# A minibinder against a Dyadobacter lipocalin-like protein

The target is a lipocalin-like domain-containing protein from Dyadobacter. Its site is a stretch of strands bearing aliphatic side chains and threonines, bordered by loops and several glutamates.

Target sequence: MKKLIFCCLVVLMGACKDDKKDPEPEADYAPSFVGVYETITVEGGVTSRYKWDITTETKNQLNIKYTKNTEITISGTKVTLNQEYPLVAVKTTAQDNFEINEKVNVTQSTGEALNVRVSGIGSRIVNTNGIPQINITLKSSEASTSLPDEEIYLEFKKK

Starting binder, 83 residues: MFNKKLLTVSDVLNLHVAMAKNGFSKDDMEEALKQFNTPGKVELLENGLFKLTIYIDDDDNKYIFESYFDKYGVVIEQTFKVN

A model of the two together, with the target as the first chain:
Amino acid sequence: MKKLIFCCLVVLMGACKDDKKDPEPEADYAPSFVGVYETITVEGGVTSRYKWDITTETKNQLNIKYTKNTEITISGTKVTLNQEYPLVAVKTTAQDNFEINEKVNVTQSTGEALNVRVSGIGSRIVNTNGIPQINITLKSSEASTSLPDEEIYLEFKKK
Amino acid sequence: MFNKKLLTVSDVLNLHVAMAKNGFSKDDMEEALKQFNTPGKVELLENGLFKLTIYIDDDDNKYIFESYFDKYGVVIEQTFKVN
Repeated sequence: MKKLIFCCLVVLMGACKDDKKDPEPEADYAPSFVGVYETITVEGGVTSRYKWDITTETKNQLNIKYTKNTEITISGTKVTLNQEYPLVAVKTTAQDNFEINEKVNVTQSTGEALNVRVSGIGSRIVNTNGIPQINITLKSSEASTSLPDEEIYLEFKKK
Repeated sequence: MFNKKLLTVSDVLNLHVAMAKNGFSKDDMEEALKQFNTPGKVELLENGLFKLTIYIDDDDNKYIFESYFDKYGVVIEQTFKVN
């Protein structure tokens, strides 16, 4: 409260009173995305489990704790790779959309951390079973390799 | 119909690094490439290093990724070529 008094004194009118009709505040879309979302891909003996834990602390901004667990079985033994992408600057752009475009230091269960740029536009729907769902084509590129960008389409269902 | 890419090149490498740390053989690593539907090969070199080669076919280009790692999972060298 008292921290804003200085700003009012800079105003030419010299008064803290304001009798104009305020426009309705711009909507904060972020709370509608909050929650835990999951999806799984299974292709040729490879199982990848994706989890997004979405939170918000700032208007129209999301934090997404994105975890990916990849599992294979070789000679009867499971081999796993666990990766965590801490996304901290995701911006909600509309009631049903947000944009990811940030560099992230990916921690891994094996090997060193990766430096990856992750981008994509998330779109929220309610699926045919009535479950909130986020659809995204997620693009990633690793700065340490000069490899072509990777893409995957995922449908994250709310838990 | 379409060949879906199961894993990124980085994911394939890091799973193979995990296999090396767990004592998997070259042959197990070759089998893993088949399960990943990833064209490539694994060699065990005379100096004890594994060499992972991944062939990448982009619509316009063909690339070769090579990585050398030891049995402790330490990546020694990586190269990337346009073929």

All structures here are computed models, and all outcomes are predictions drawn from them. Each mutant is compared with its parent, the best design so far.

## Helix 2 and the flanking contacts

T8D+Q35K changes binder Thr8, which rests against target Glu150, and binder Gln35, which hydrogen-bonds to the target's Thr73 backbone. The modelled complex appears about as stable as the parent's, so the parent stays. The pose shifts: Asp8 has no steady partner, while Lys35 meets target Thr77 and the Lys78 backbone.

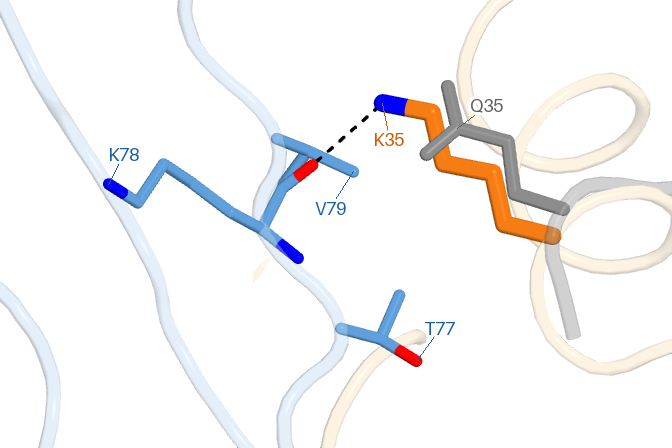
Q35K near target Thr77, Lys78 and Val79, with the old binder laid onto the new pose (old side chain gray, new orange, target blue). In every panel, a dashed line is a polar contact in that particular model; the text counts only contacts that most of the models share.

F36M+F80L replaces two binder phenylalanines, Phe36 on target Val46 and Ile72, and Phe80 on target Ser146 and Leu147. Predicted affinity moves sharply upward, and this mutant becomes the parent. Met36 lies on target Ile72, and Leu80 on target Ser146 and Pro148. Binder Lys5 and Leu6 gain bonds to target Glu43, although some contacts elsewhere disappear. Slimmer side chains may let the binder seat better, but neither mutation is tested alone.

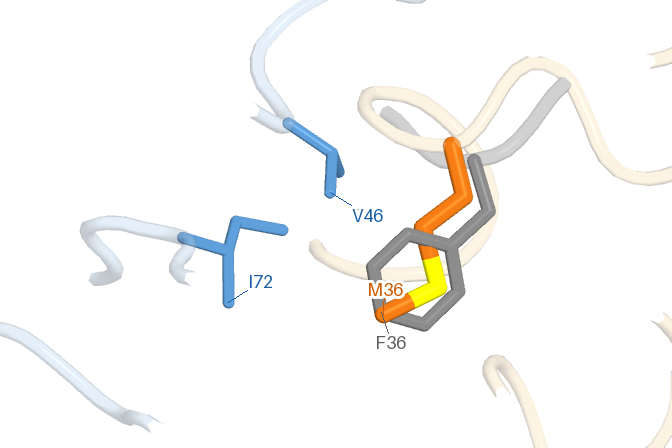
F36M beside target Val46 and Ile72.

V17N+D28I alters binder Val17, which has no steady contact, and Asp28, which touches target Ile74 and hydrogen-bonds to Ser75. The model predicts severely impaired binding. No reliable pose emerges, so the loss of the aspartate's bond is only a possible cause.

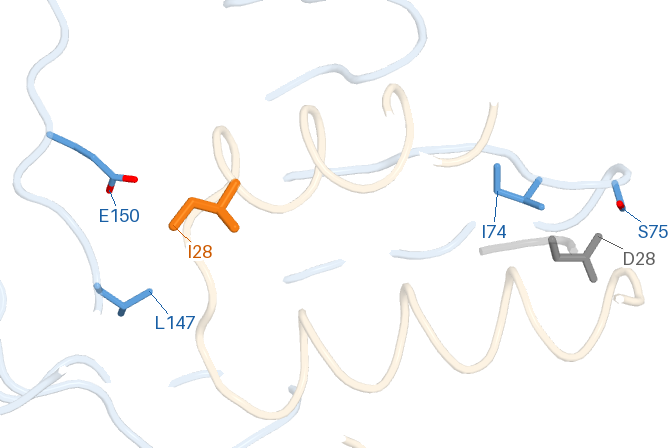
D28I laid onto the parent's pose, with target Ile74 and Ser75.

Q35N+V75K shortens binder Gln35, which touches target Ile72 and bonds to the Gly45 and Thr73 backbones, and replaces binder Val75, which grazes target Glu112. Judged against the parent, the pair confers greatly diminished predicted binding. The pose is again uncertain. Asparagine may be too short to reach the target backbone, but the lysine could equally be responsible.

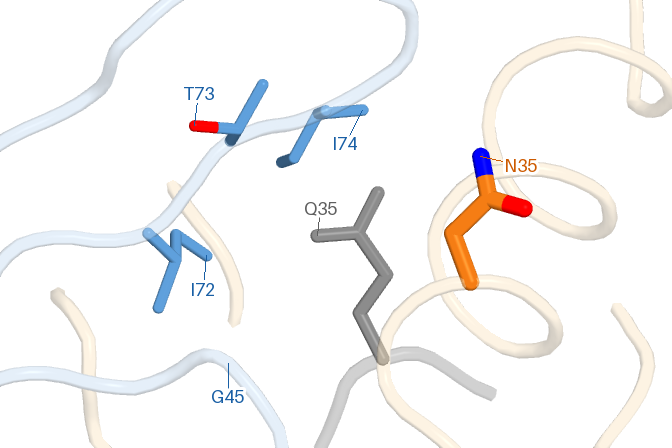
Q35N among target Gly45, Ile72, Thr73 and Ile74.

## Strand 4 and the polar side of helix 1

T8S+Q78R changes binder Thr8, on target Glu150, and binder Gln78, which only brushes target Ser146 and Leu147. In the model, the pair renders the binder stickier, and both mutations carry forward. Ser8 hydrogen-bonds to target Glu150, and Arg78 forms a salt bridge with target Glu142. Either could help along this acidic edge.

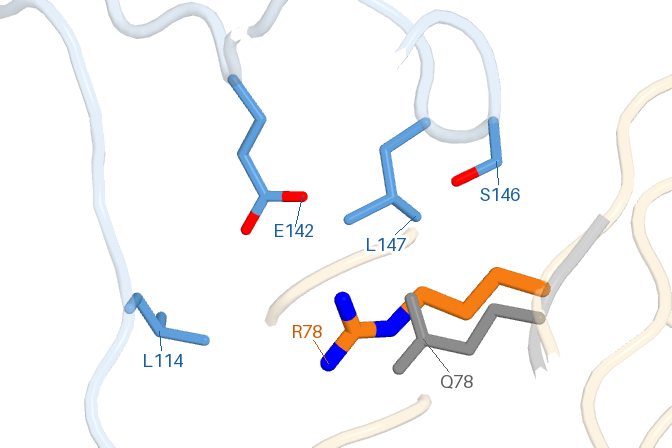
Q78R near target Glu142, Ser146 and Leu147.

N14Q lengthens binder Asn14, which touches target Leu81 and hydrogen-bonds to Gln108. The modelled complex appears more stable, making this the new parent. Gln14 lies against target Leu81, Gln108 and Thr110 and bonds to Thr110 and Glu112, probably because the extra methylene brings its amide within reach of that loop. Target Glu150 now bonds to the backbone of binder Val9 instead of to Ser8.

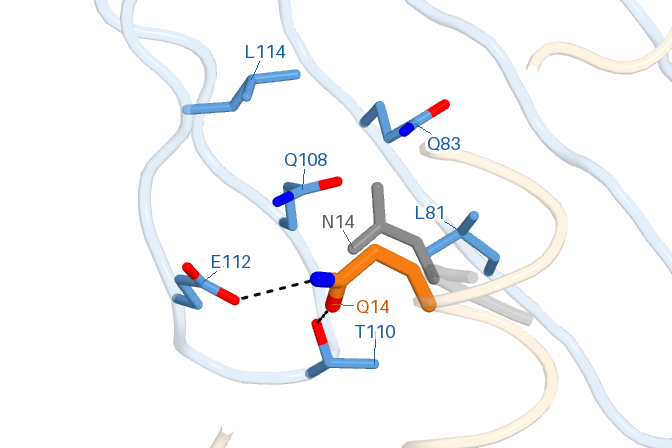
N14Q with target Leu81, Gln108, Thr110 and Glu112.

R78Q reverts binder Arg78, which pairs with target Glu142, bonds to Ser146 and touches Leu147. Predicted affinity hardly moves, and the parent keeps arginine. Gln78 retains only the bond to target Ser146, suggesting that the salt bridge is dispensable in this background.

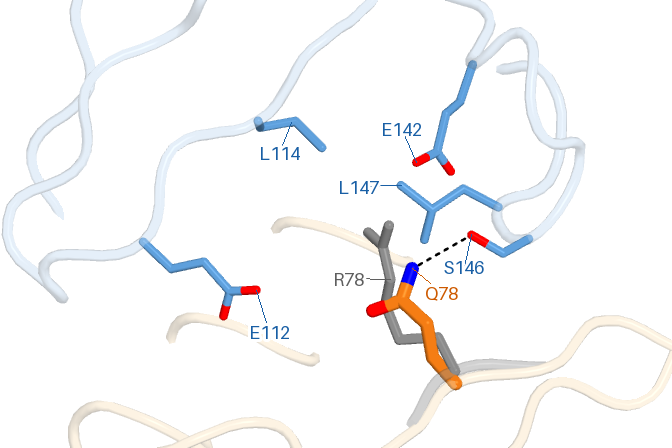
R78Q near target Glu142, Ser146 and Leu147.

## The target's strands

Q35E puts a charge on binder Gln35, which touches target Ile72 and bonds to the Gly45 and Thr73 backbones. The model predicts essentially unaltered binding. Glu35 loses the bond to target Thr73 but keeps the other contacts and adds Ile74, so that bond seems optional.

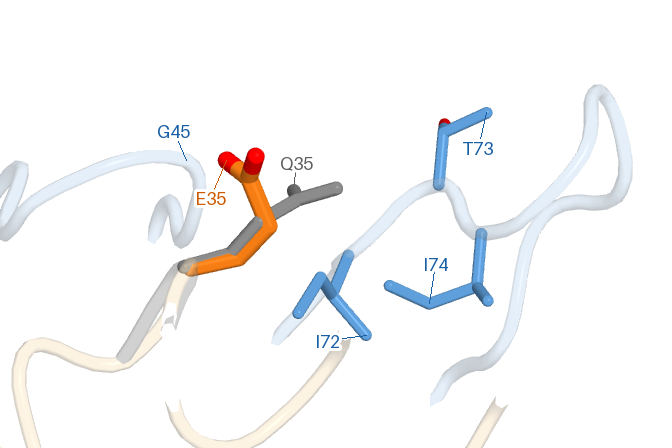
Q35E among target Gly45, Ile72, Thr73 and Ile74.

L15Y enlarges binder Leu15, which sits on target Thr70 and Leu81. Against the parent, it confers much weaker predicted binding. Tyr15 reaches more of the target, bonding to the Ile72 and Val79 backbones, but binder Lys5 and Leu6 lose their bonds to target Glu43. The ring may lever the binder's N-terminal loop out of place.

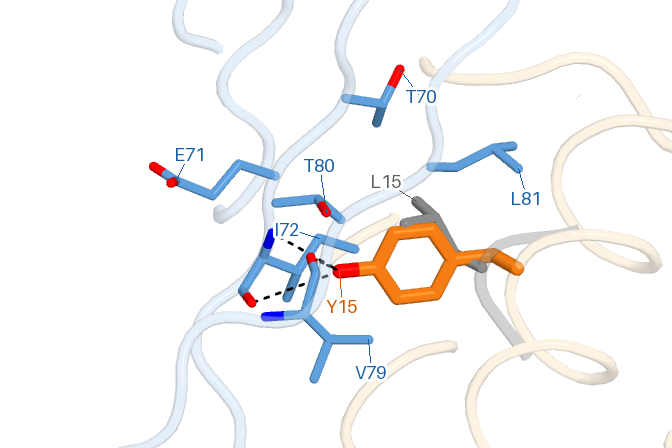
L15Y against target Thr70, Ile72, Val79 and Leu81.

L6I swaps binder Leu6, which touches target Thr41, Glu43 and Ile152 and bonds to Glu43 through its backbone. The modelled binder is about as sticky as before. Ile6 makes the same contacts, so either branching pattern appears to fit.

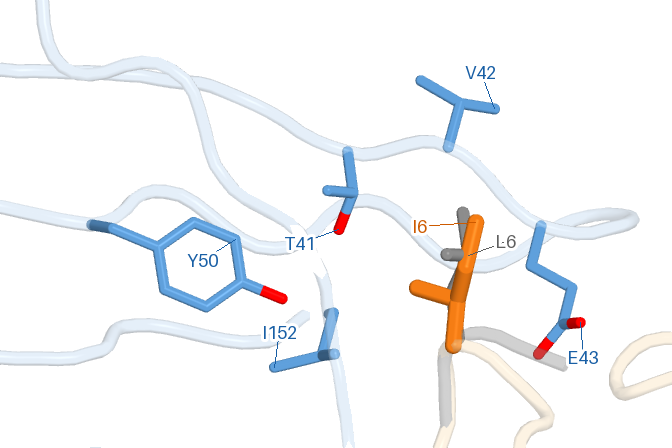
L6I beside target Thr41, Glu43 and Ile152.

## The binder's loops and the length of helix 1

F24Y+N37Q changes binder Phe24, on target Ile74, Thr77 and Val79, and binder Asn37, which skims target Glu43 and Gly44. The computed complex appears less stable than the parent's. Tyr24 loses target Thr77, Gln37 stays peripheral, and binder Lys5 and Leu6 again lose their bonds to target Glu43. The hydroxyl may suit this largely nonpolar patch poorly, though its effect is not isolated.

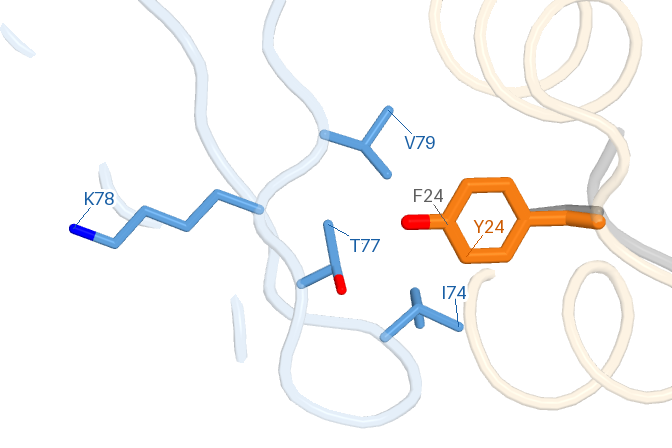
F24Y over target Ile74, Thr77 and Val79.

V17M+N37Y replaces binder Val17, now against target Thr110, and binder Asn37, at the fringe of target Glu43 and Gly44. Predicted affinity stays about level. Met17 reaches target Glu112 and Tyr37 covers target Gly44, while hydrogen bonds elsewhere are both gained and lost. These rim positions seem to have room to spare.

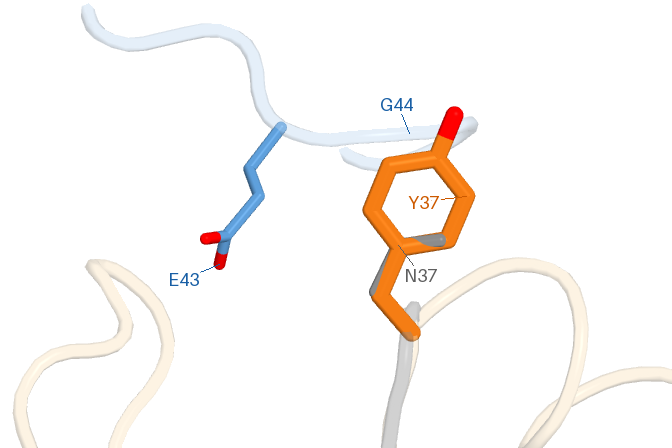
N37Y beside target Glu43 and Gly44.

A18L enlarges binder Ala18, which scarcely reaches target Val79, Thr80 and Thr110. The model predicts little change in binding. Leu18 settles against target Val79, Leu81 and Thr110, but binder Gln14 loses its bond to target Glu112, perhaps cancelling the gain.

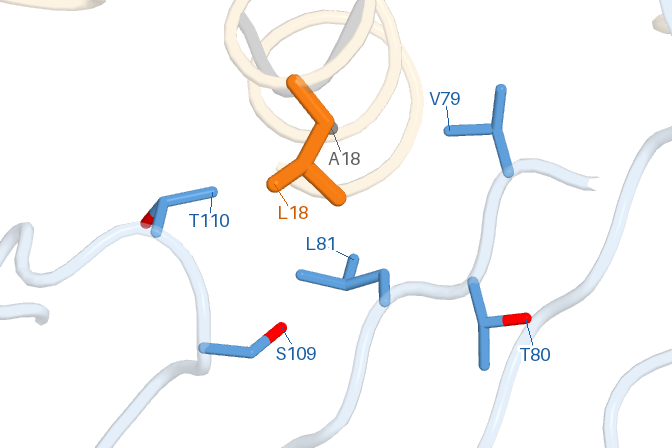
A18L near target Val79, Leu81 and Thr110.

A18L+F24I repeats that mutation and removes the ring of binder Phe24 from target Ile74, Thr77 and Val79. Judged against the parent, it confers no clear change in predicted binding. Leu18 sits as before, and Ile24 keeps target Ile74 and Thr77. The ring seems unnecessary, at least alongside Leu18.

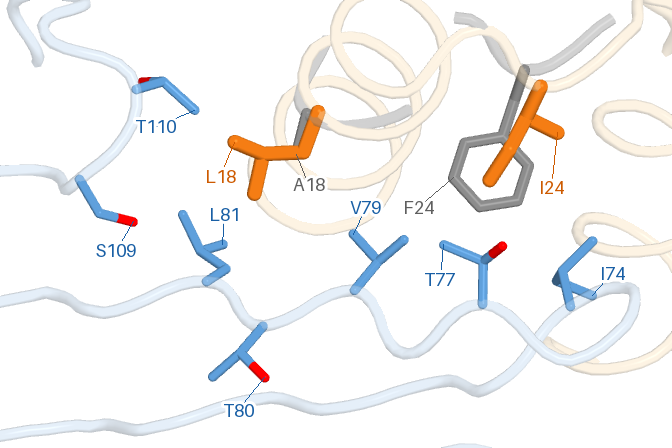
A18L+F24I with target Ile74, Thr77, Val79, Leu81 and Thr110.

L15W+L80M changes binder Leu15, on target Thr70 and Leu81, and binder Leu80, on target Ser146 and Pro148. In the model, the pair renders the binder far less sticky. Trp15 spreads across the target's strands, Met80 shifts to target Leu147, and binder Lys5 and Leu6 lose their bonds to target Glu43. The resemblance to L15Y points to bulk at position 15, though Met80 may contribute.

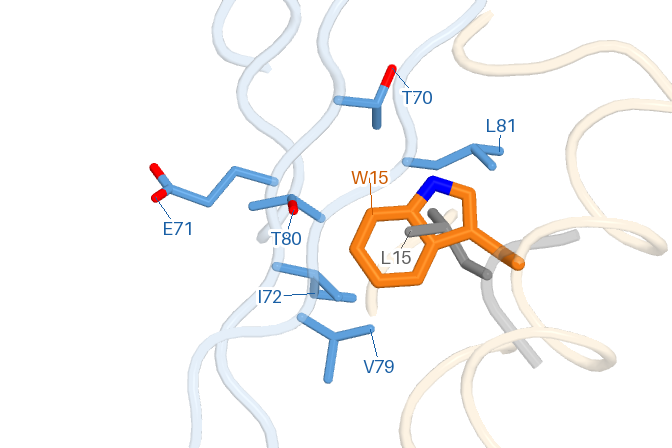
L15W against target Thr70, Ile72, Val79 and Leu81.

## The whole interface

The best design is T8S+N14Q+F36M+Q78R+F80L. Its interface is confidently modelled, and it is predicted to bind far better than the start.

Final sequence: MFNKKLLSVSDVLQLHVAMAKNGFSKDDMEEALKQMNTPGKVELLENGLFKLTIYIDDDDNKYIFESYFDKYGVVIERTLKVN

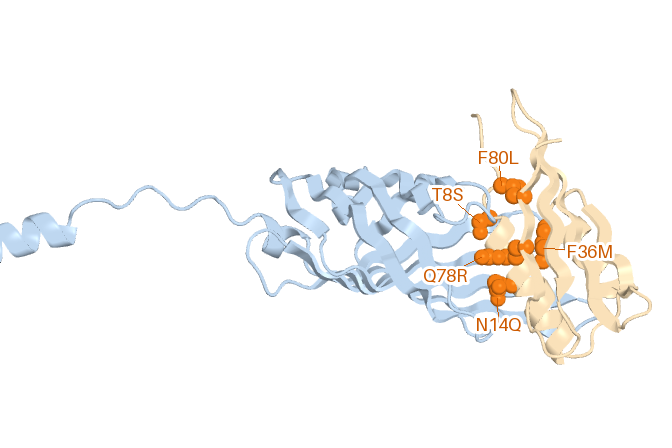
The final complex, target pale blue and binder pale orange, with side chains that differ from the start as orange spheres.

The predictions favor moderately sized nonpolar side chains on the binder: Leu15 on target Thr70 and Leu81, and the pairing of Met36 on target Val46 and Ile72 with Leu80 on target Ser146 and Pro148. They also favor glutamine at binder position 14, long enough to bond to the target's Thr110 loop. The best model holds target Glu43 through binder Lys5 and the backbone of position 6, where leucine or isoleucine serves, and covers target Ile74 with a nonpolar residue at binder position 24.

Binder position 78 accepts arginine or glutamine, and position 35 glutamine or glutamate. The predictions disfavor large aromatics at position 15 and the pairs V17N+D28I, Q35N+V75K and F24Y+N37Q. Extra local contact appears to be a poor trade when it loosens the hold on target Glu43.